The target is an AcrR-family DNA-binding transcriptional regulator from Ruania.

Target sequence: MPTPLDRLDPERRAALVRAAADEFASAGLEGASLNRIIRACGMSKSSFYHLFDAKQDLVVLVIGDLTEQVRSGLEVPAPDSFAEKFWEVTEEFLSRLERDLVAHPDALLLGRLFYAAPPEGAQTGVVAEISAWVAQVLQIGREVGAVRTDLPAELQLGLVVAVLRTMDQWAVQALADEGTTAGLEVDVVLDALRRLLAP

Starting binder sequence: MKKKKKTKEEKELDELIDEFFEDMDILEKLYKLAQKEKKKKGKKGKGSGAGMAAILHLFRIFEVMDKIYEVALKVMEKRRRR

Predicted starting complex, target first:
């Protein structure tokens, strides 16, 4: 469905999205000034207010645009590629994601994060697409003997998500407290997952 | 123009937007730390801990983005009915 942002030529759309993201990041929703955004992106007040009624509407459109940029850039292997050497392919995938993330210097607020879309996504959103892909990968792992089958598949997905969330929370806290991520490297995270999931 | 009281959905949307930008700040810090650790160590065959942490945190950001989208649709629907 086209949005007010779709009515702008690509260069002006990019300038508006960047100016708005910078203003909201620095001032928050309450402190952000539409006048500062208008000046920063070089748009006339009349053109701007023709398209947008409120700060909240603009911020939702900006976040939606950034979300779509991230979603369209995500590239995941087809689940069948995990059928042989399951844990080696998993490590290669995580290492590639880490390398690609570090190689692209723009933060989501100042640009786009490159990822390829999943092979076939659900209609509900990015999280549902990623979760469905993970569930398919785990199911292949079960079929080929790389993932244990003595737990219900739905429970295994839930445990994987819970472990990764806990690791995220731990890393965020460590960053805030000590300026480090407590050594949660790819091989450490993968070893924890393998110990949870391997037969 | 008279100041209107925000609905529950409008307040929830405000909170999610603030959360999104806080998480984006965290992601930026993780990215910078990952680059710094890569230059400092040159670890063979290993990613940095900050890089993996950034991957983990990106999923949380996707969760917040999906929630923002869903709540924003509710806010816009309610505004049309007013």
């Amino acid at each position: 469905m086209p949005t007010p942002l779709d009515r702008l030529d690509p260069e002006r759309r990019a300038a508006l999205v960047r100016a708005a993201a910078d203003e909201f990041a620095s001032a928050g929703l309450e402190g952000a000034s539409l006048n500062r955004i208008i000046r920063a992106c070089g748009m006339s007040k009349s053109s701007f207010y023709h398209l947008f009624d409120a700060k909240q509407d603009l911020v939702v459109l900006v976040i939606g645009d950034l979300t779509e940029q991230v979603r369209s850039g995500l590239e995941v292997p087809a689940p069948d590629s995990f059928a042989e050497k399951f844990w080696e392919v998993t490590e290669e995938f995580l290492s590639r994601l880490e390398r690609d993330l570090v190689a692209h210097p723009d933060a989501l607020l100042l640009g786009r994060l490159f990822y390829a879309a999943p092979p076939e996504g659900a209609q509900t959103g990015v999280v549902a697409e990623i979760s469905a892909w993970v569930a398919q990968v785990l199911q292949i792992g079960r079929e080929v003997g790389a993932v244990r089958t003595d737990l219900p598949a739905e429970l295994q997905l839930g445990l994987v998500v819970a472990v990764l969330r806990t690791m995220d929370q731990w890393a965020v806290q460590a960053l805030a407290d000590e300026g480090t991520t407590a050594g949660l490297e790819v091989d450490v995270v993968l070893d924890a997952l393998r110990r949870l999931l391997a037969p | 123009m008279k100041k209107k009281k925000k609905t529950k959905e409008e307040k929830e949307l405000d909170e999610l937007i603030d959360e999104f930008f806080e998480d984006m700040d965290i992601l930026e810090k993780l990215y910078k730390l990952a680059q710094k650790e890569k230059k400092k160590k040159g670890k063979k065959g290993k990613g940095s801990g900050a890089g993996m942490a950034a991957i983990l945190h990106l999923f949380r950001i996707f969760e917040v983005m999906d929630k923002i989208y869903e709540v924003a649709l509710k806010v816009m629907e309610k505004r049309r009915r007013r």

All structures and binding effects described here come from computation, not from measurement.

Q: How does predicted affinity change with F20L + L33F?

A: It falls. In the binder's first helix, F20 rests against target I63, which the smaller leucine only grazes. F33 meets target T180 just as L33 does, so the ring finds no new partner. Binder I17 and M24 also lose hold of target I63 and L109. Thinner hydrophobic packing may explain the decline, and the starting design remains the current lead.

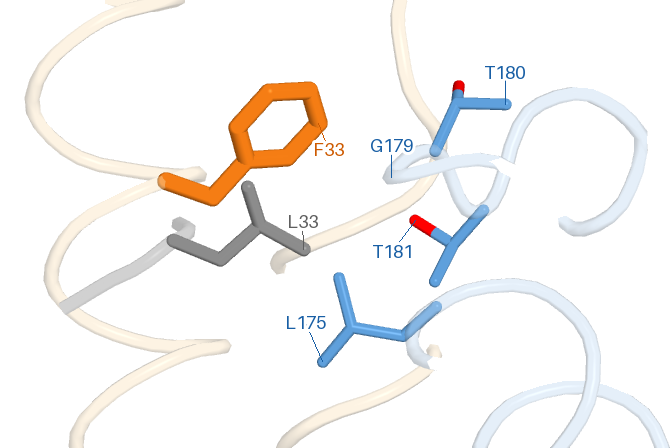
L33F near target L175, T180 and T181, with the old side chain in gray, the new one in orange and target residues in blue. In every panel, a dashed line is a polar contact in that particular model; some don't hold up in repeat predictions, and the text doesn't count them.

Q: Relative to the current lead, is Y31L + G47S predicted to be a tighter or a looser binder?

A: Tighter. In the first helix, L31 keeps the tyrosine's contacts with target L101 and V102 but gives up P105 and a hydrogen bond to the V102 backbone. In the binder's loop, G47 hardly reaches target E185, whereas S47 lies against E98 and V186 and hydrogen-bonds to the V186 backbone. Binder S48 gains a hydrogen bond to target E98, and binder K38 forms a salt bridge with it. A better anchored loop plausibly outweighs the losses, though neither substitution can be credited alone. Both are carried forward.

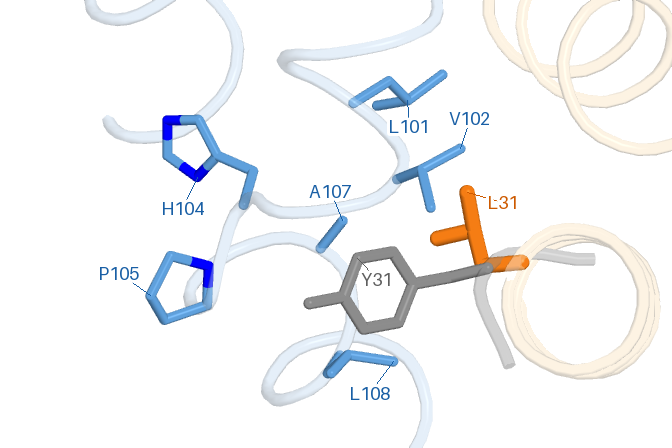
Y31L beside target L101, V102, P105 and L108.

Q: If we introduce A34Y + E63F, should we expect the binder to improve?

A: No, expect a decline. Y34 extends the alanine's contact with target V102 to E98, but binder K38 loses both of those partners, perhaps crowded out by the ring. In the second helix, F63 still touches target V127 but cannot make the glutamate's salt bridge with R165. The variant trades two charge pairs for bulk and is set aside.

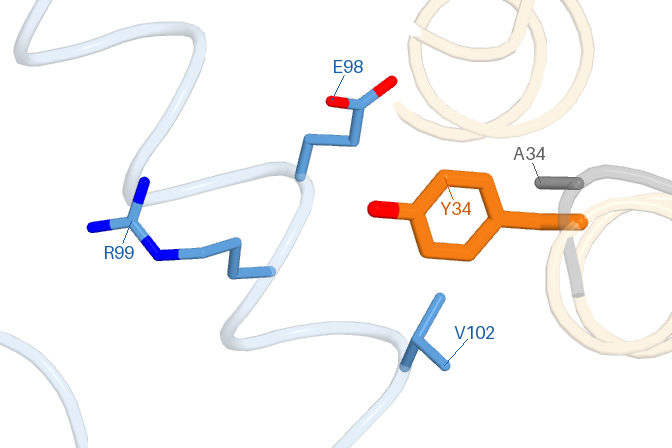
A34Y with target E98, R99 and V102.

Q: Which word fits the predicted binding of L33A + A50I, stronger or weaker?

A: Weaker, by a wide margin. A33 is too short to keep the leucine's contact with target T180. Near the start of the binder's second helix, A50 hydrogen-bonds through its backbone to target T181, while I50 merely brushes that residue. A branched side chain may keep the backbone from approaching. Both substitutions loosen the grip on the same target loop, and binder K38 loses its salt bridge too. Neither is kept.

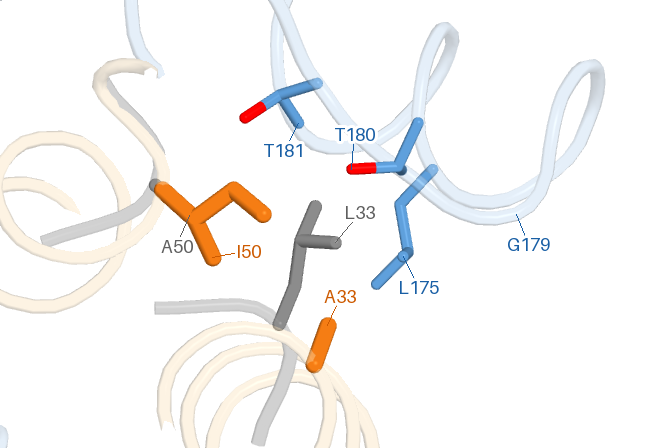
L33A + A50I near target L175, G179, T180 and T181.

Q: Is predicted binding preserved in the D66W + I68S variant?

A: No, it is reduced. D66, in the binder's second helix, hydrogen-bonds to the backbone of target V126 and V127. These residues begin a helix, where free backbone NH groups suit a carboxylate. W66 lies against target T124 and G125 but makes neither bond. Binder position 68 has no lasting contact as isoleucine or serine, so the lost bonds are the likelier cause. The current lead stands.

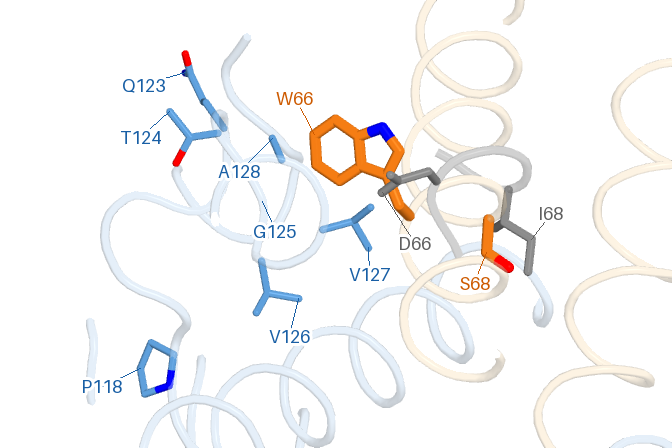
D66W + I68S with the target stretch from Q123 to A128.

Q: What happens to predicted affinity with L31R + M65Y?

A: It holds steady. R31 keeps target L101 and V102, adds P105 and hydrogen-bonds to the V102 backbone. In the second helix, M65 touches only target T67, while Y65 also reaches I63, G64, Q123 and V126 and bonds to the Q123 backbone. The added contacts bring no clear benefit, for reasons the structure leaves open, and the variant is not adopted.

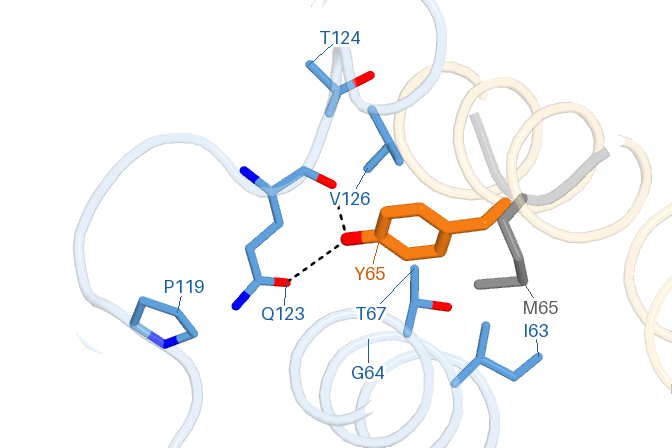
M65Y among target I63, G64, T67, Q123 and V126.

Q: Should L31Y + K38A bind more tightly or more loosely than the current lead?

A: More loosely, by prediction. The restored Y31 touches target L101 and P105 but not V102. Further along the first helix, A38 loses the lysine's salt bridge with target E98 and nearly all contact with V102. Binder A34 leaves V102 as well. Losing this mixed charged and hydrophobic patch probably matters, although the two substitutions are not tested separately. Both are dropped.

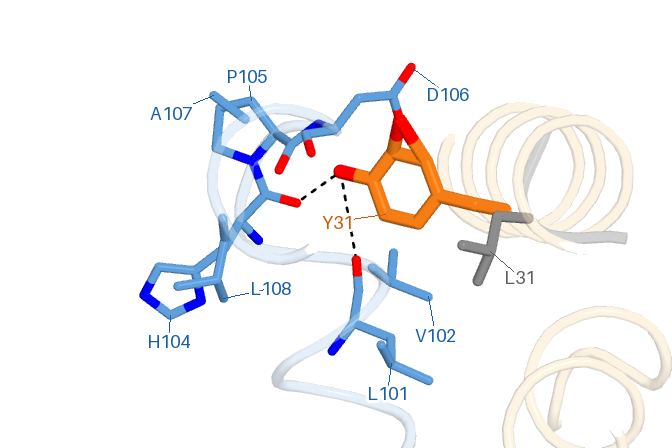
L31Y alongside target L101, V102, P105 and L108.

Q: Would we expect L30V + E63D to improve the binder?

A: No, a decline is predicted. Both side chains become shorter. In the first helix, L30 sits against target L175, which V30 scarcely reaches. D63 retains the glutamate's contact with target V127 and its salt bridge with R165. Binder L31 and K38 lose V102, and K38 loses E98, suggesting that the first helix is less well seated. The current lead is unchanged.

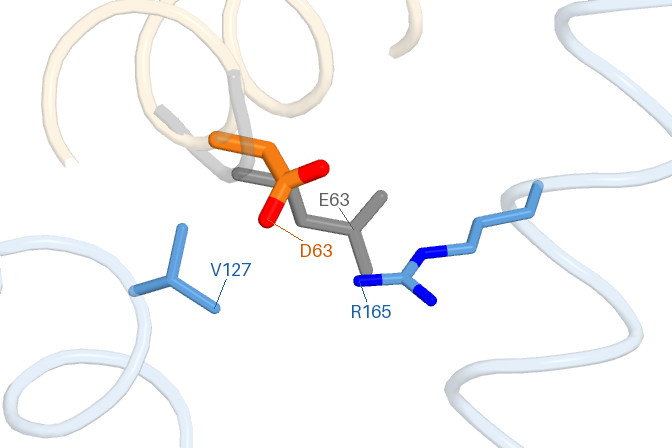
E63D with target V127 and R165.

Q: Is the predicted binding of F21Y + L31I stronger or weaker?

A: Neither; it is about equal. F21, in the first helix, contacts target I63, whereas Y21 only skims F24. I31 keeps target L101 and exchanges V102 for L108, which binder E28 now touches too. This helix seems to tolerate some reshuffling of hydrophobic partners, but the variant is not carried forward.

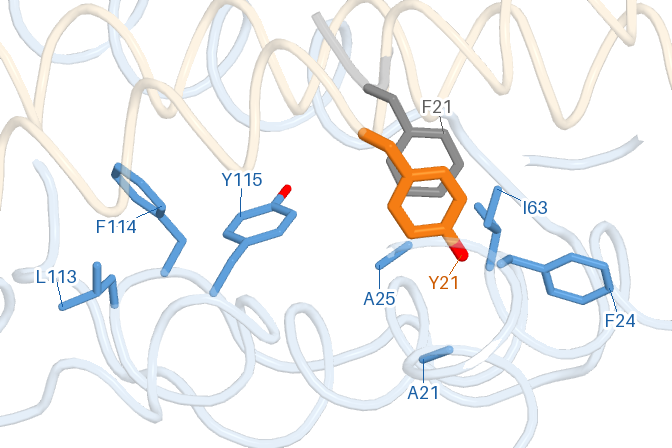
F21Y near target F24, A25, I63 and F114.

Q: Does predicted binding survive S47G + L58F?

A: Only in reduced form. Returning the binder's loop to G47 removes the contacts with target E98 and V186, including the backbone hydrogen bond. In the second helix, F58 fails to hold the leucine's contact with target L101. The salt bridge from binder K38 also disappears. This fits a useful role for S47, though the ring at 58 may share the blame. The variant is discarded.

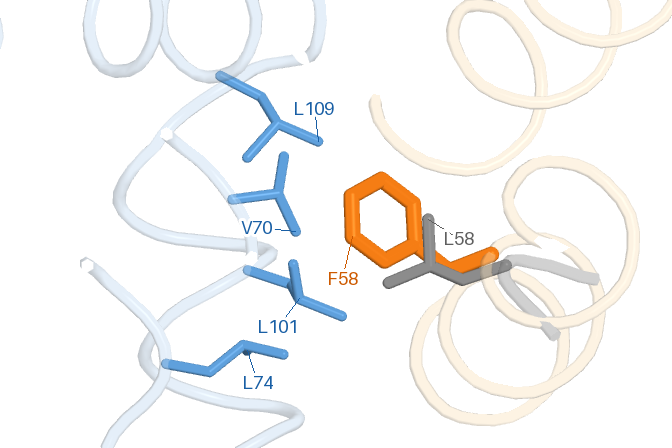
L58F with target V70, L74, L101 and L109.

Q: How does predicted affinity respond to I17Y + K38R?

A: It stays about level. I17, in the first helix, has no stable partner in the current lead, while Y17 finds target Y115. R38 preserves the lysine's salt bridge with target E98 and contact with V102, and adds R99. The binder shifts on the target, bringing its F20 and M24 against target G111 but costing its D66 the bond to V126. Gains and losses may cancel, and the current lead stays.

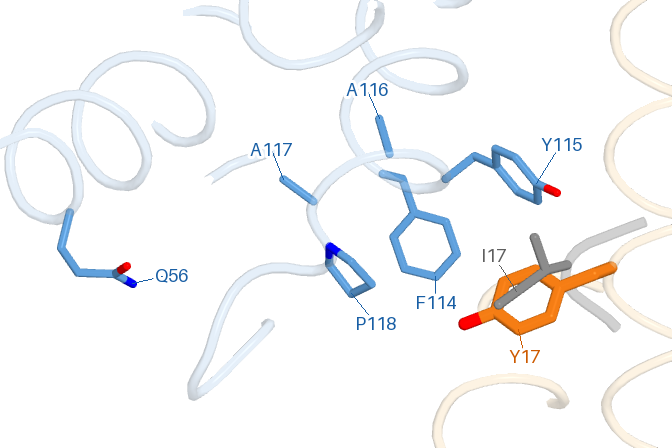
I17Y near target F114, Y115 and P118.

Q: Compared with the current lead, is L56I + Y69V predicted to be tighter or looser?

A: Neither; the two roughly match. In the second helix, I56 meets the same target residues as the leucine, L164, M167 and D168, so this site appears to accept either shape. V69 exchanges the tyrosine's contact with target P118 for one with T67. Binder H57 loses its backbone hydrogen bond to target D168 without an evident net cost. Neither substitution is retained.

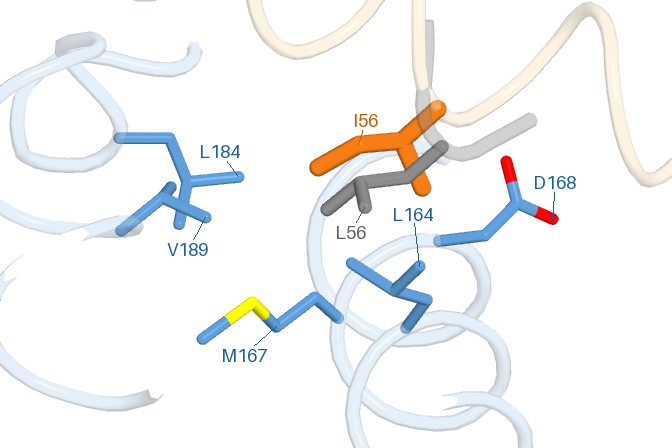
L56I against target L164, M167 and D168.

Q: If we make M24P + A50H, should we expect an improvement?

A: No, expect a steep decline. M24 has no lasting target contact here and P24 only grazes target G111, but proline lacks a backbone NH and may distort the first helix. H50 touches target T180 and hydrogen-bonds to T181, yet the alanine's backbone bond is gone. Binder L33 loses target T180, and binder K38 loses E98 and V102. Either helix strain or bulk at 50 could be responsible, and both substitutions are dropped.

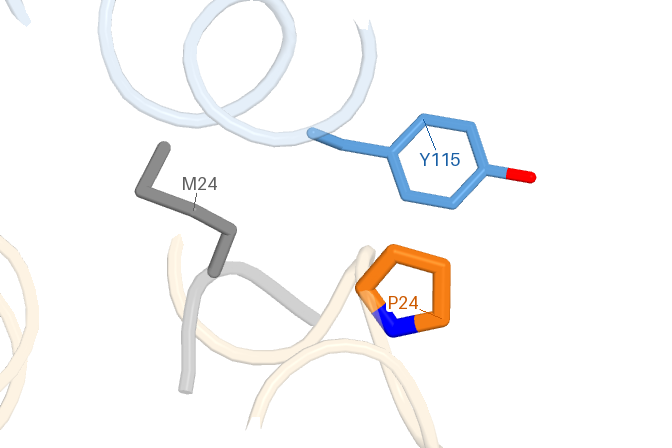
M24P and target Y115, with the old binder laid onto the new pose.

Q: Stronger or weaker: which describes the predicted binding of K29R + A54S?

A: Neither, as it is much the same. In the first helix, R29 settles against target L175, which the lysine barely reaches. In the second, S54 makes a faint contact with target L101 where the alanine has none. Binder S48 loses its hydrogen bond to target E98. These modest changes leave the current lead in place.

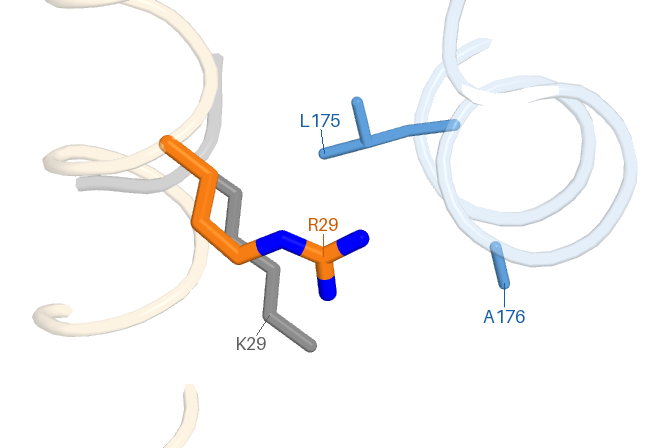
K29R beside target L175 and A176.

Q: Is predicted binding maintained with E10Y + A34V?

A: No, it drops. Early in the first helix, Y10 rests against target L29 and Q56, where the glutamate only brushes Q56. V34 touches target V102 as the alanine does, but binder Q35 loses its bond to the V102 backbone and binder K38 loses E98 and V102. The same losses accompany tyrosine at 34, suggesting that a larger residue there displaces its neighbors. The variant is set aside.

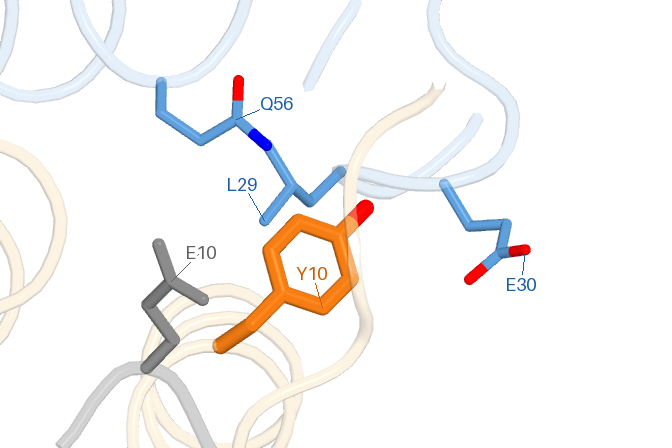
E10Y with target L29, E30 and Q56.

Q: What is the predicted effect of M24K + L31V on affinity?

A: There is little change. K24 reaches target L109, where the methionine has no steady partner. V31 keeps target V102 and swaps L101 for P105, while binder L33 loses target T180. Position 31 again seems accommodating, since variants carrying arginine, isoleucine or valine all roughly match leucine. The current lead is kept.

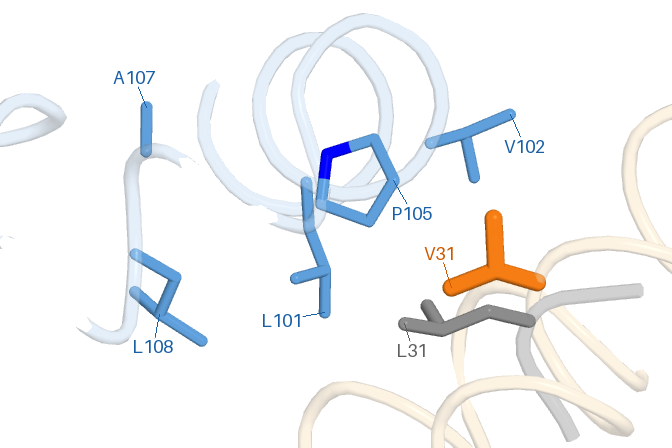
L31V near target L101, V102 and P105.

Q: Against the current lead, is G49S + Y69N expected to bind more tightly or more loosely?

A: More tightly. At the start of the second helix, G49 offers just a backbone hydrogen bond to target T181. S49 bonds to T181 and to the backbone of G183 and L184, and nestles against A182 and L184. A small hydroxyl side chain suits a loop with accessible backbone groups. N69 replaces the tyrosine's contact with target P118 by a hydrogen bond to T67. Either set of polar contacts could drive the gain, and both substitutions enter the current lead.

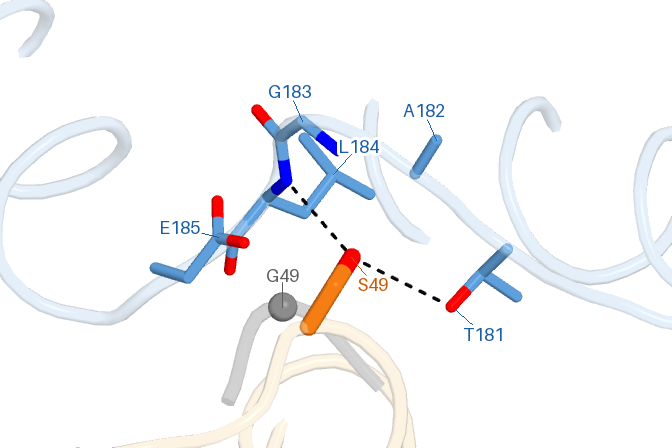
G49S with the target loop from T181 to E185.

Q: Should we expect G45A + L58M to make a better binder?

A: No, expect no meaningful change. Position 45, in the binder's loop, has no consistent target contact as glycine or alanine. M58 keeps the leucine's contact with target L101 but loses L108. Binder Q35 gains target P105, while binder K38 leaves V102. The exchanges appear to balance, and the variant is not adopted.

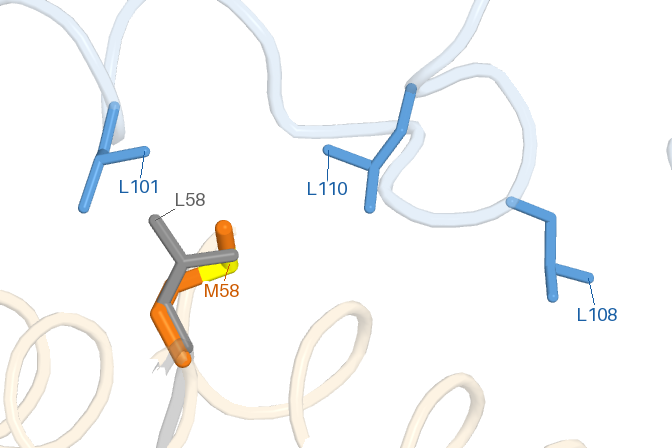
L58M beside target L101, L108 and L110.

The best design overall carries Y31L + G47S + G49S + Y69N. It is predicted to bind far better than the starting design, and its modelled interface is a confident one.

Final binder sequence: MKKKKKTKEEKELDELIDEFFEDMDILEKLLKLAQKEKKKKGKKGKSSSAGMAAILHLFRIFEVMDKINEVALKVMEKRRRR

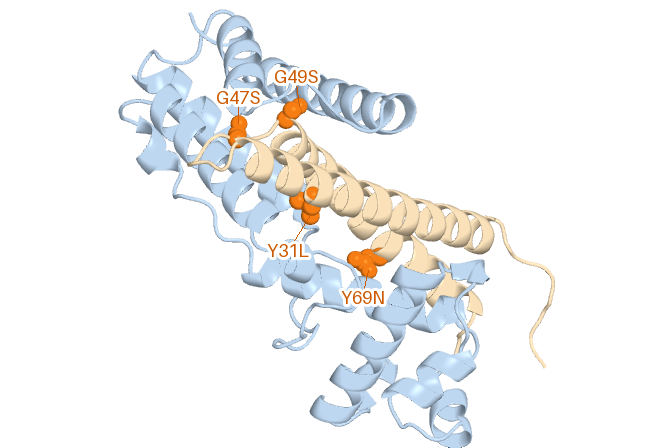
The final complex, with the target in pale blue, the binder in pale orange and side chains that differ from the start as orange spheres.

The predictions favor a hydrophobic second helix held in place by well-positioned polar groups. Binder M52 lies against target L184 through V186 and V189, I55 against L97, and L56 against L164 and M167. Binder F59 and F62 cover target V126, V127 and I130 between them. Of these five, only position 56 is varied, and it accepts isoleucine. On the first helix, the models favor keeping binder F20, L30 and L33 against target I63, L175 and T180, while position 31 is more forgiving.

The favored polar groups are serines at binder positions 47 and 49 for the target's T181 to V186 stretch, aspartate at 66 for the backbone of target V126 and V127, and asparagine at 69 for target T67. Lysine or arginine at binder position 38 pairs with target E98, an acidic residue at 63 pairs with target R165, and binder H57 hydrogen-bonds to target D168.

The predictions argue against enlarging binder A34 or A50, placing large rings at 58, 63 or 66, and putting proline in the first helix. Because every variant pairs two substitutions, these preferences are inferences. Extra bulk brings no predicted gain here, while both advances include small polar side chains that form new hydrogen bonds to the target.